# A nanobody against a staphylococcal HAD hydrolase

The target is a HAD hydrolase family protein from Staphylococcus, or possibly one domain of it. Its site combines the start of the chain with helices, strands and loops toward the end.

Target: MNLQFVVTDMDGTFLDSQSAFDREAFCRLKVRCEEKGIRFVFCTGKQCDRVVRILNGLEKDTYIVGDSATRIQYNGDNIWPQTFERELGLSLIQRLQQLLGCSQASTIAFGDGLNDVELFNAASIKVAMDNAYPELKRKADLIAKDHNHNGVIHTLNVLLDLEA

Starting nanobody: QVQLVETGGGLVQAGGSLRLSCVASGGTDSIFYMGWFRQAPGKERDFVAGIYVSDGDPYYQDSVKGRFTISRDNAKNTVYLQMNSLKPEDTAVYYCKASLVGPGGTLLANSVWGRGTLVTVSS

Predicted complex (target, then binder):
């Protein structure tokens, strides 16, 4: 069984306290993931365009779930322009999983806040950042380094290195 | 096949201490992370503490920081949970978990659970 889907919150999770990330490390990780068919999903309560601006070219071939879970953006296109329909009670992440043929069993999720429980519900591996709220940590499978120490990128590299 | 056996549970008064042990056997070279979880009656199983095999970095649930210490003895493939200043709310069955690299180099970690050891903290 292979990992297919990485779902991560932005602020407090993927992004450090300066709203930045290690671009070179992510670029290398992204190549490793693409070679194995692993897709990235960035989740934010903010506008998708903010995530695009921060990633500044590295958002290519990634999914962005933004605008308080009302929009999915992929390569500049709005591929899920849903504002009203929560049919079947599925979250936007779960609908994206269905669209792409990915399952909970192939999904790892990273989060730090109470709103990230929904990301955990879509994943079989639930990773809380060391800076996460205690309630989220309670539900986690693993704790990663905090957001100021590249916890998301580091954890994924550890998992990918164990394959070799 | 990896197997985990927990020991060290028991009855202790509030303010007391216990040390839990988890011995791993079998294909232990595939373990990358070991942790302790606990389940109180009627509750879900909650993360307590974990440790990475590669560098020994420990991580804790906030409610146990400063009271509990996770450590690992690589030579014995054993993980310990030193529990100090115990409180009645620490009463639970404590489970050891090992996260593994799957057969054939799968990316998702497989995991193995111990059968648990009961800790009861009386007021």
């Amino acid at each position: 069984m292979n990992l297919q889907f990485v779902v991560t919150d932005m602020d407090g999770t993927f992004l450090d306290s300066q709203s930045a990330f290690d671009r070179e490390a992510f670029c290398r990780l992204k190549v490793r993931c693409e070679e194995k068919g692993i897709r990235f999903v960035f989740c934010t309560g903010k506008q998708c365009d903010r995530v695009v601006r921060i990633l500044n070219g590295l958002e290519k071939d990634t999914y962005i779930v933004g605008d308080s879970a009302t929009r999915i953006q992929y390569n500049g296109d709005n591929i899920w322009p849903q504002t009203f329909e929560r049919e079947l009670g599925l979250s936007l992440i779960q609908r994206l999983q269905q669209l792409l043929g990915c399952s909970q069993a192939s999904t790892i999720a990273f989060g730090d806040g109470l709103n990230d429980v929904e990301l955990f519900n879509a994943a079989s591996i639930k990773v809380a950042m060391d800076n996460a709220y205690p309630e989220l940590k309670r539900k986690a499978d693993l704790i990663a380094k905090d957001h100021n120490h590249n916890g998301v990128i580091h954890t994924l590299n550890v998992l990918l290195d164990l394959e070799a | 096949q990896v197997q985990l056996v927990e020991t060290g549970g028991g009855l202790v008064q509030a303010g007391g201490s216990l040390r839990l042990s988890c011995v791993a056997s079998g294909g232990t070279d595939s373990i990358f992370y070991m942790g302790w979880f606990r389940q109180a009656p009627g509750k879900e199983r909650d993360f307590v503490a974990g440790i990475y095999v590669s560098d020994g970095d420990p991580y804790y649930q906030d409610s146990v920081k400063g009271r509990f210490t996770i450590s690992r003895d690589n030579a014995k493939n054993t993980v310990y949970l030193q529990m100090n200043s115990l409180k009645p709310e620490d009463t639970a069955v404590y489970y050891c978990k090992a996260s593994l690299v799957g057969p054939g180099g799968t990316l998702l970690a497989n995991s193995v659970w111990g059968r648990g050891t009961l800790v009861t903290v009386s007021s």

Numbering is sequential along each chain and follows no antibody scheme. All structures here are models, and every effect on binding is a prediction drawn from them.

Initially, the nanobody's framework faces the target's charged K137, R138, K139 and D141. CDR1 covers target L142, L159 and L162, CDR2 meets target I143 and K145, and CDR3 reaches the target's N-terminus and E163. Each design mutates the reference, the best nanobody so far, and is compared with it.

## The aromatic residues and CDR3

Given Y59->F, V101->M and L107->Q, the design is expected to fall short of the reference in binding. F59 adds target A144 and K145 to the tyrosine's contacts with D130 and I143, and M101 stays on target L162. However, Q107 gives up leucine's packing on target E163, and framework F37 leaves target D141. These losses may outweigh the gain.

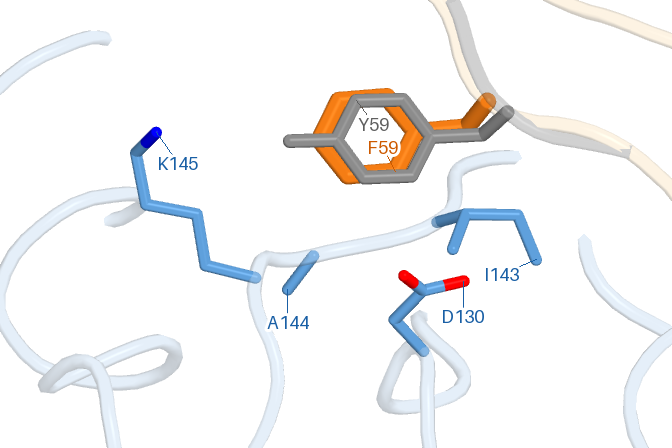
Y59->F beside target D130, I143, A144 and K145, with the old side chain gray, the new one orange and the target blue. Each close-up shows one of several predicted models, with close polar atoms joined by dashes; the text follows the consensus of the predictions, so the two can differ.

Owing to F32->D, Y52->S and L108->I, the modeled complex weakens greatly. No reliable pose emerges. In the reference, F32 covers target L159 and L162, Y52 hydrogen-bonds to the target I143 backbone, and L108 rests on target N2 and L3. Placing a carboxylate against leucines is a plausible cost.

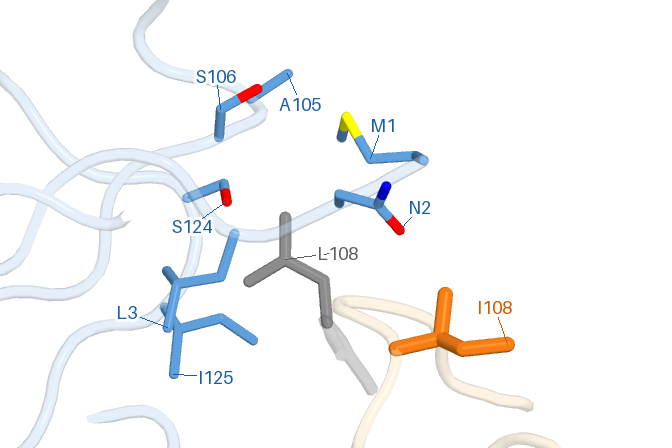
L108->I, laid onto the earlier pose, near target M1, N2, L3 and I125.

With F32->Y, Y33->M and T106->L, the predicted complex seems far more loosely bound. The model cannot place this nanobody with confidence, so the fate of its contacts with the target (F32 on L159 and L162, Y33 on L142, T106 on M1) is unknown.

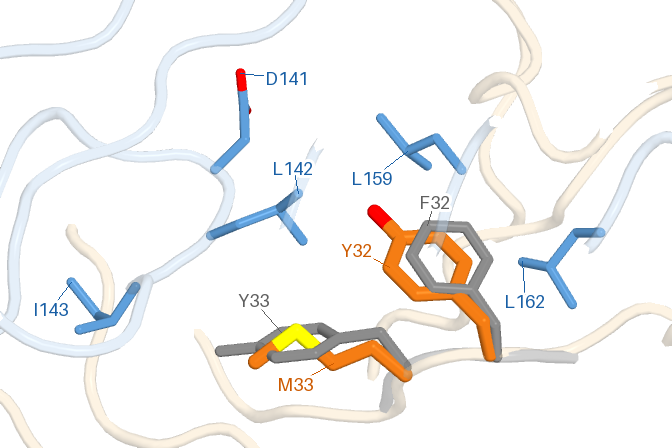
F32->Y and Y33->M, laid onto the earlier pose, near target L142, L159 and L162.

Together, G105->K, L107->F and L108->V are expected to leave binding about as it is. F107 exchanges target E163 for L3 and L159, natural partners for a nonpolar ring. The shorter V108 keeps target N2 but loses L3, while K105 finds no lasting partner. Gain and loss may cancel, and the reference stays.

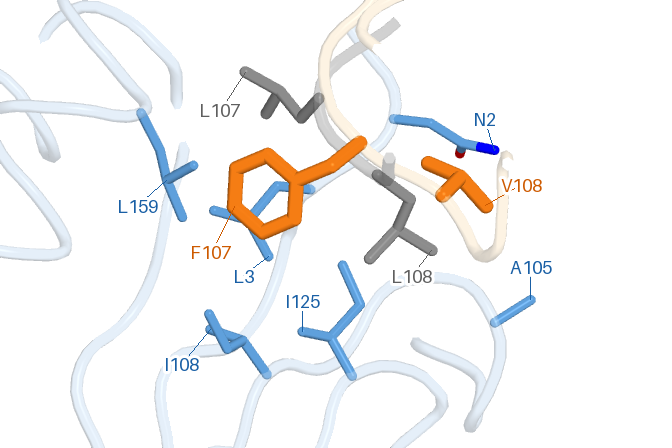
L107->F and L108->V near target N2, L3 and L159, with the old binder laid onto the new pose.

For the Y52->D, Y59->W and S99->A design, predicted binding is much weaker than that of the reference. Its pose is uncertain. S99 has no stable contact to lose, so suspicion falls on replacing the tyrosines that hold target I143 and D130.

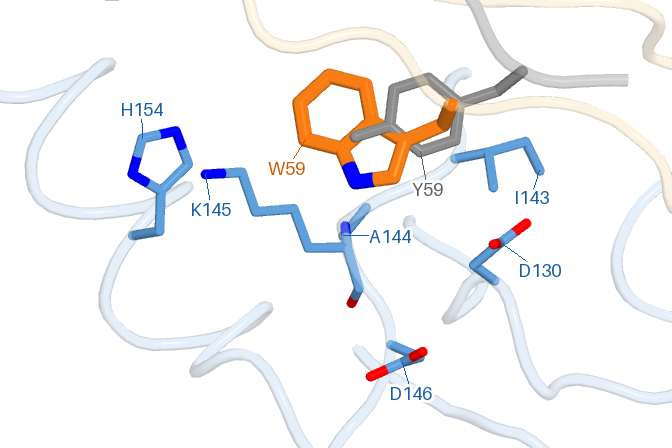
Y59->W near target D130, I143, A144 and K145.

Relative to the reference, F32->T, T106->V and L108->M sharply weaken the predicted association. Again no dependable pose results. Threonine may be too small to cover target L159 and L162, although the residues on the target's N-terminus change too.

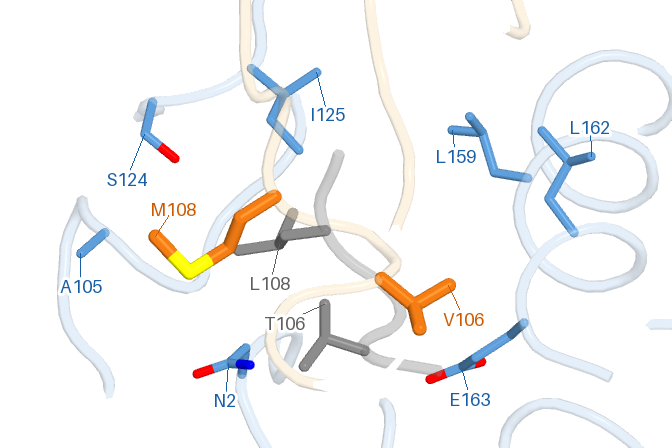
L108->M and T106->V near target N2, I125, L159 and E163.

Given Y59->L, T106->I and L108->I, the design is expected to fall far short of the reference. L59 loses target D130 and gains A144, I106 moves from target M1 to N2, and I108 only grazes target I125. The nanobody shifts, bringing Y52 to target H154 and T155 but breaking F47's backbone hydrogen bond to target R138 and F37's contact with target D141. The loosened framework may explain the drop.

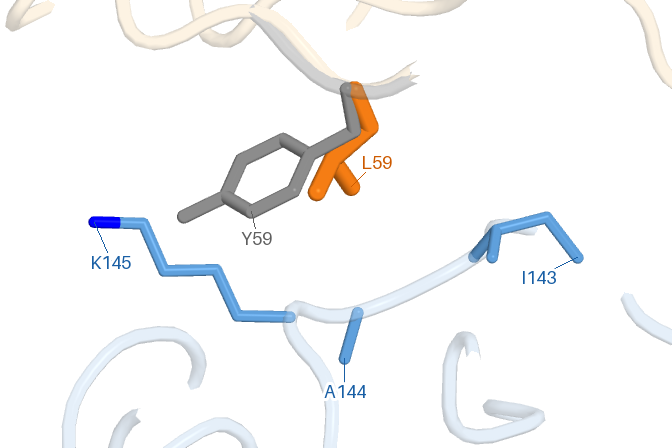
Y59->L beside target I143, A144 and K145, with the old binder laid onto the new pose.

Owing to T106->Q, L107->N and A109->W, the modeled complex weakens. W109 packs against target I125 and L142, where alanine scarcely reaches I125. Yet the polar Q106 and N107 let go of target M1 and E163, and the same framework contacts of F37 and F47 disappear, apparently at greater cost.

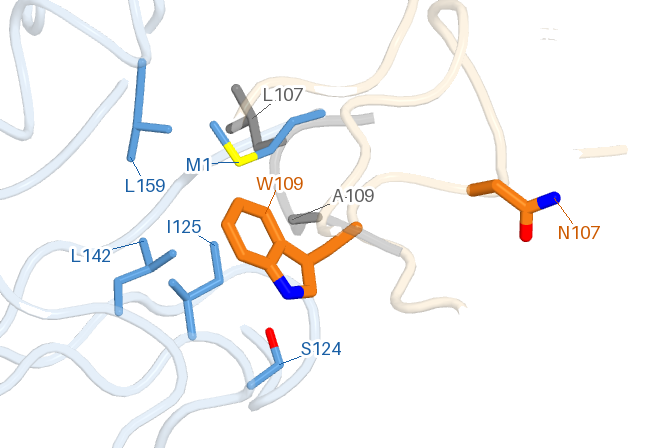
L107->N and A109->W near target M1, I125, L142 and L159, with the old binder laid onto the new pose.

## CDR2 and its neighboring loops

With F32->Y, Y52->E and L108->Q, the predicted complex seems more tightly bound. Y32 keeps target L159 and L162. E52 trades the tyrosine's backbone hydrogen bond for a salt bridge to target K145 and a hydrogen bond and packing with H154. Binder D55 and Y59 also engage that lysine, while Q108 loses its hold on the target. The polar network plausibly drives the gain, though no mutation is tested alone. This design becomes the reference.

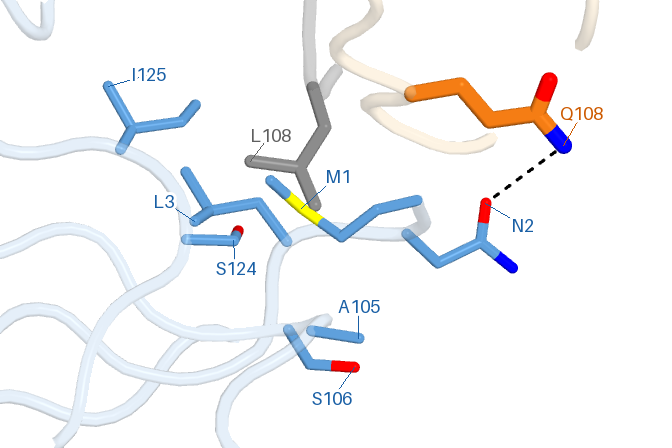
L108->Q near target M1, N2, L3 and I125.

The combination D29->F, Y59->T and L107->I is expected to weaken binding greatly. I107 gains a backbone hydrogen bond to target M1 and nonpolar packing, but F29 finds no partner. T59 keeps only target D130, surrendering I143, A144 and K145. The pose shifts and E52's salt bridge breaks, suggesting that tyrosine supports the surrounding network.

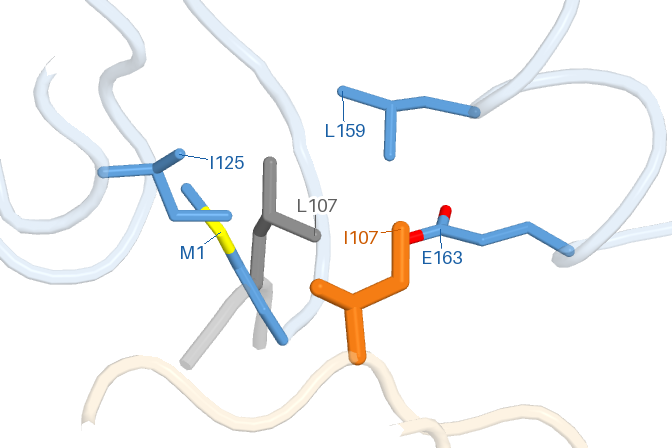
L107->I near target M1, I125 and L159, with the old binder laid onto the new pose.

For the S54->R, Y59->M and L107->F design, predicted binding is far weaker than that of the reference. No trustworthy pose is found. Arginine replaces a serine near target H154 and may sit poorly so close to target K145, while Y59's hydrogen bond is removed. F107 was tolerated earlier, in a different background.

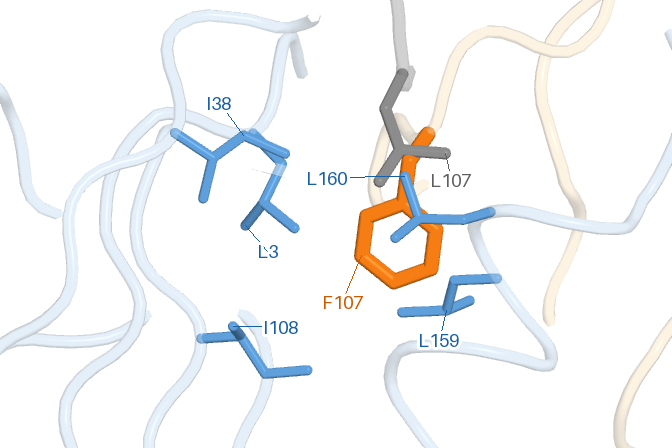
L107->F, laid onto the earlier pose, near target L3, I38, L159 and L160.

Relative to the reference, Y33->P, G105->L and L107->G severely weaken the predicted association. The placement is unresolved. Proline cannot reproduce Y33's hydrogen bond to the target I143 backbone, and glycine has no side chain to replace L107 on target L3. Either could also reshape its loop.

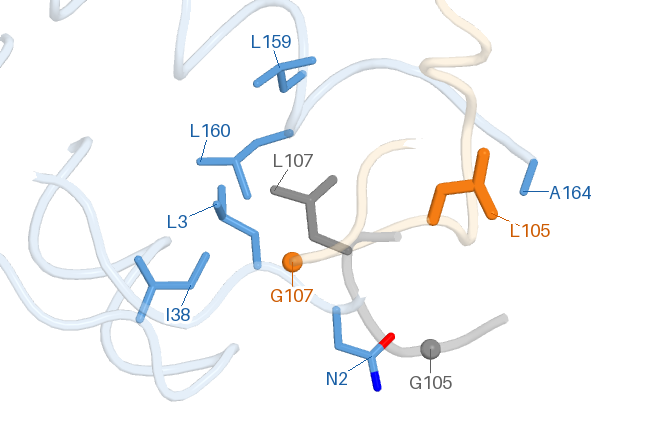
L107->G and G105->L, laid onto the earlier pose, near target L3, I38 and L159.

Given I31->F, Y33->H and G104->R, the design is expected to bind far less well than the reference. Neither F31 nor R104 makes lasting contact. H33 still touches target L142 but loses the hydrogen bond to I143, perhaps through shorter reach. The pose moves, and framework F37 and F47 leave target D141 and L142.

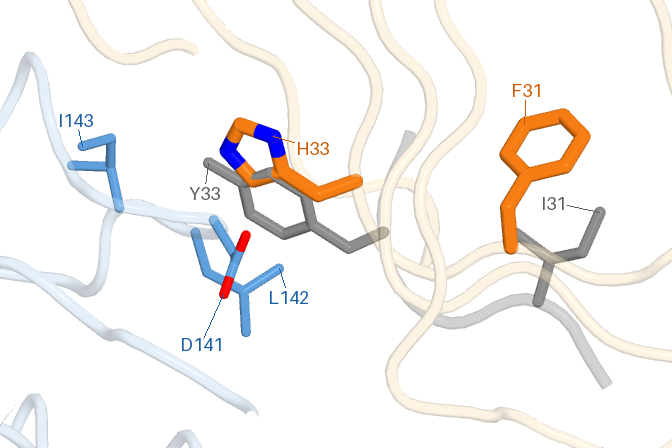
Y33->H and I31->F near target D141, L142 and I143.

## CDR3 and the target's N-terminus

Owing to S99->I, P103->R and A109->I, the modeled complex strengthens. None of the old residues has a stable target contact. Now I99 packs on target L142 and R103 on target E163, while I109 nestles among target M1, L3, I125 and L159, with a backbone hydrogen bond to M1. Burying this nonpolar surface probably outweighs the loss of E52's salt bridge, though the credit cannot be divided. This design becomes the reference.

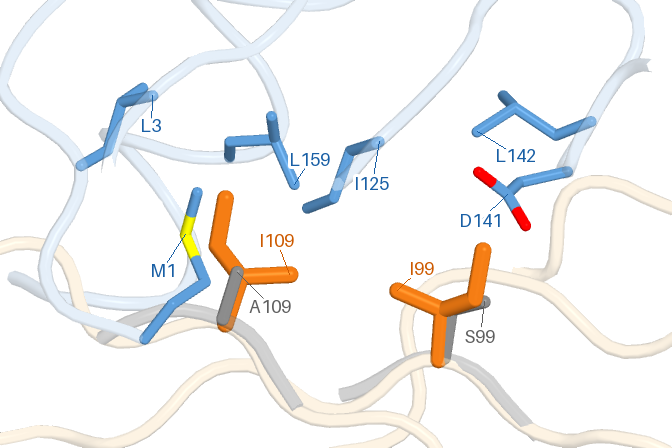
A109->I and S99->I among target M1, L3, I125, L142 and L159.

With Y59->R, G104->R and I109->V, the predicted complex seems about as tightly bound. R59 keeps target I143 and forms a salt bridge to D130, but lies near the like-charged K145. R104 loses glycine's backbone hydrogen bond to target E163, and V109 retains only target I125 and the backbone bond to M1. New salt bridges, including binder D46 to target R138, may compensate. The reference stays.

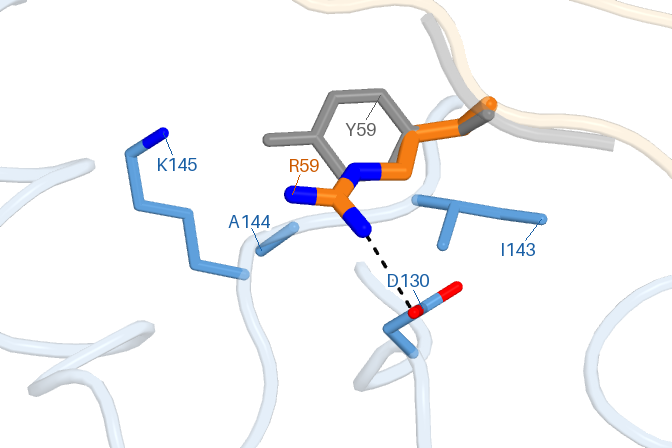
Y59->R beside target D130, I143, A144 and K145.

## The target's central strand and C-terminal helix

Together, I31->T, Y33->R and V101->Y are expected to weaken binding greatly. R33 preserves the tyrosine's contacts, T31 makes none, and Y101 keeps target L162 but loses E163. These modest local changes explain little, although binder E52 and D55 also lose their bonds to target H154 and K145.

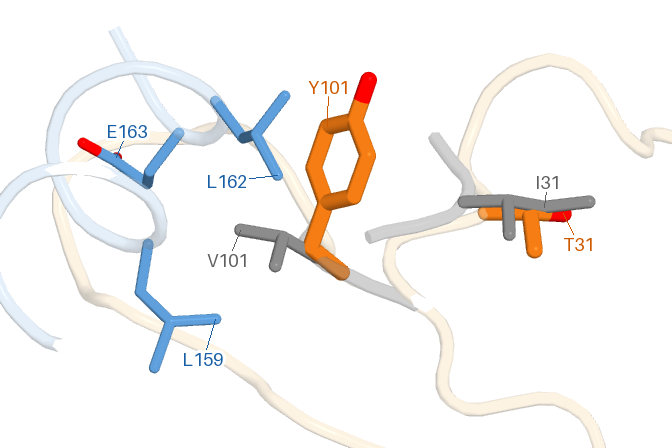
V101->Y and I31->T near target L159, L162 and E163.

For the Y33->M, D55->E and Y59->V design, predicted binding is weaker than that of the reference. M33 stays on target L142 without the hydrogen bond to I143. E55 misses aspartate's salt bridge to target K145 despite having the same charge, and V59 retains only target I143. The polar network appears to depend on reach and geometry.

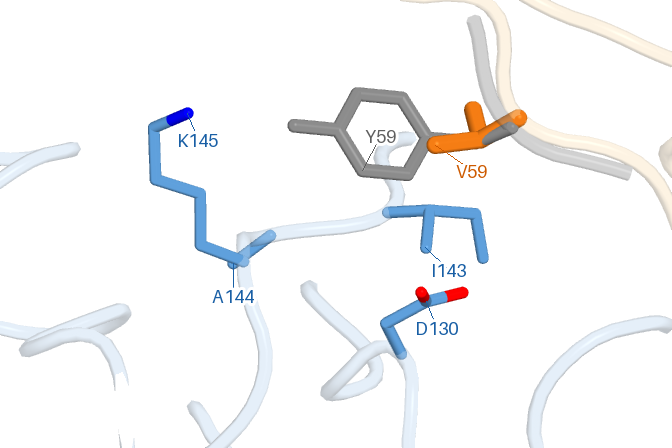
Y59->V beside target D130, I143, A144 and K145.

Relative to the reference, Y32->I, V101->W and G105->W greatly weaken the predicted association. I32 touches only target L162, whereas tyrosine also spans L142, V158 and L159. W101 exchanges target E163 for L159, and W105 loses glycine's backbone hydrogen bonds to target K36 and E163. Bulk in CDR3 apparently cannot replace these contacts.

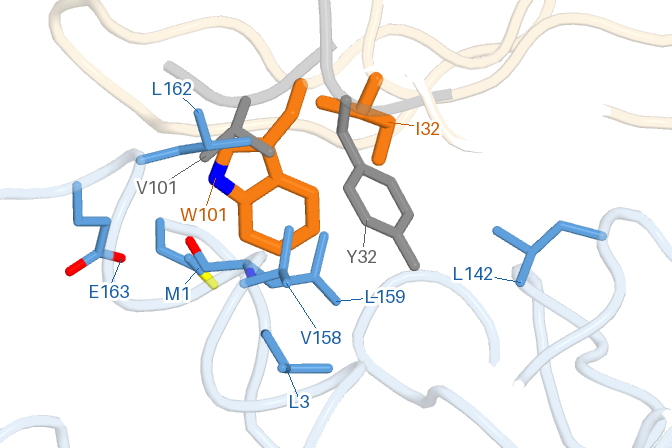
Y32->I and V101->W near target L142, V158, L159, L162 and E163.

## What the site favors

The best design carries F32->Y, Y52->E, S99->I, P103->R, L108->Q and A109->I. It is predicted to bind far better than the starting nanobody, with a confidently modeled interface.

Final nanobody: QVQLVETGGGLVQAGGSLRLSCVASGGTDSIYYMGWFRQAPGKERDFVAGIEVSDGDPYYQDSVKGRFTISRDNAKNTVYLQMNSLKPEDTAVYYCKAILVGRGGTLQINSVWGRGTLVTVSS

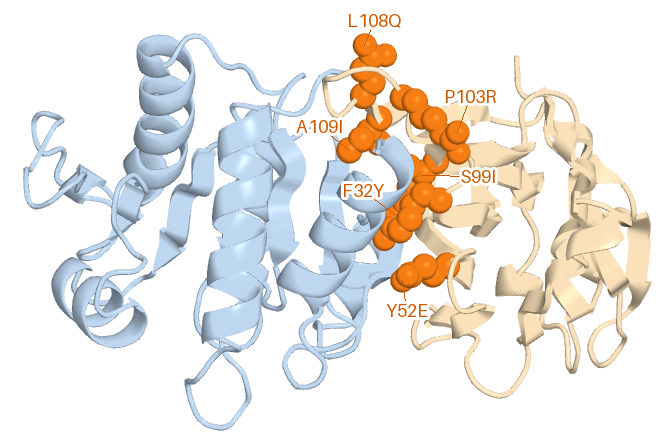
The final complex, with the target pale blue, the binder pale orange and side chains that differ from the start as orange spheres.

The predictions favor nonpolar cover for the target's N-terminus and leucine-rich surface: an aromatic ring at binder position 32, and aliphatic side chains at 99, 101, 107 and 109. They favor Y33, which both packs on target L142 and hydrogen-bonds to I143. Around target K145 and H154, they favor acidic E52, D55 and D57 alongside Y59, where arginine is the only replacement seen in a design that holds level. Framework F37, F47 and charged neighbors hold the target's K137 to D141 stretch.

The predictions disfavor small side chains at binder positions 32 and 59, replacement of Y33, larger residues at 101, and new contacts gained at the framework's expense. Because the mutations come in groups, each preference remains an inference.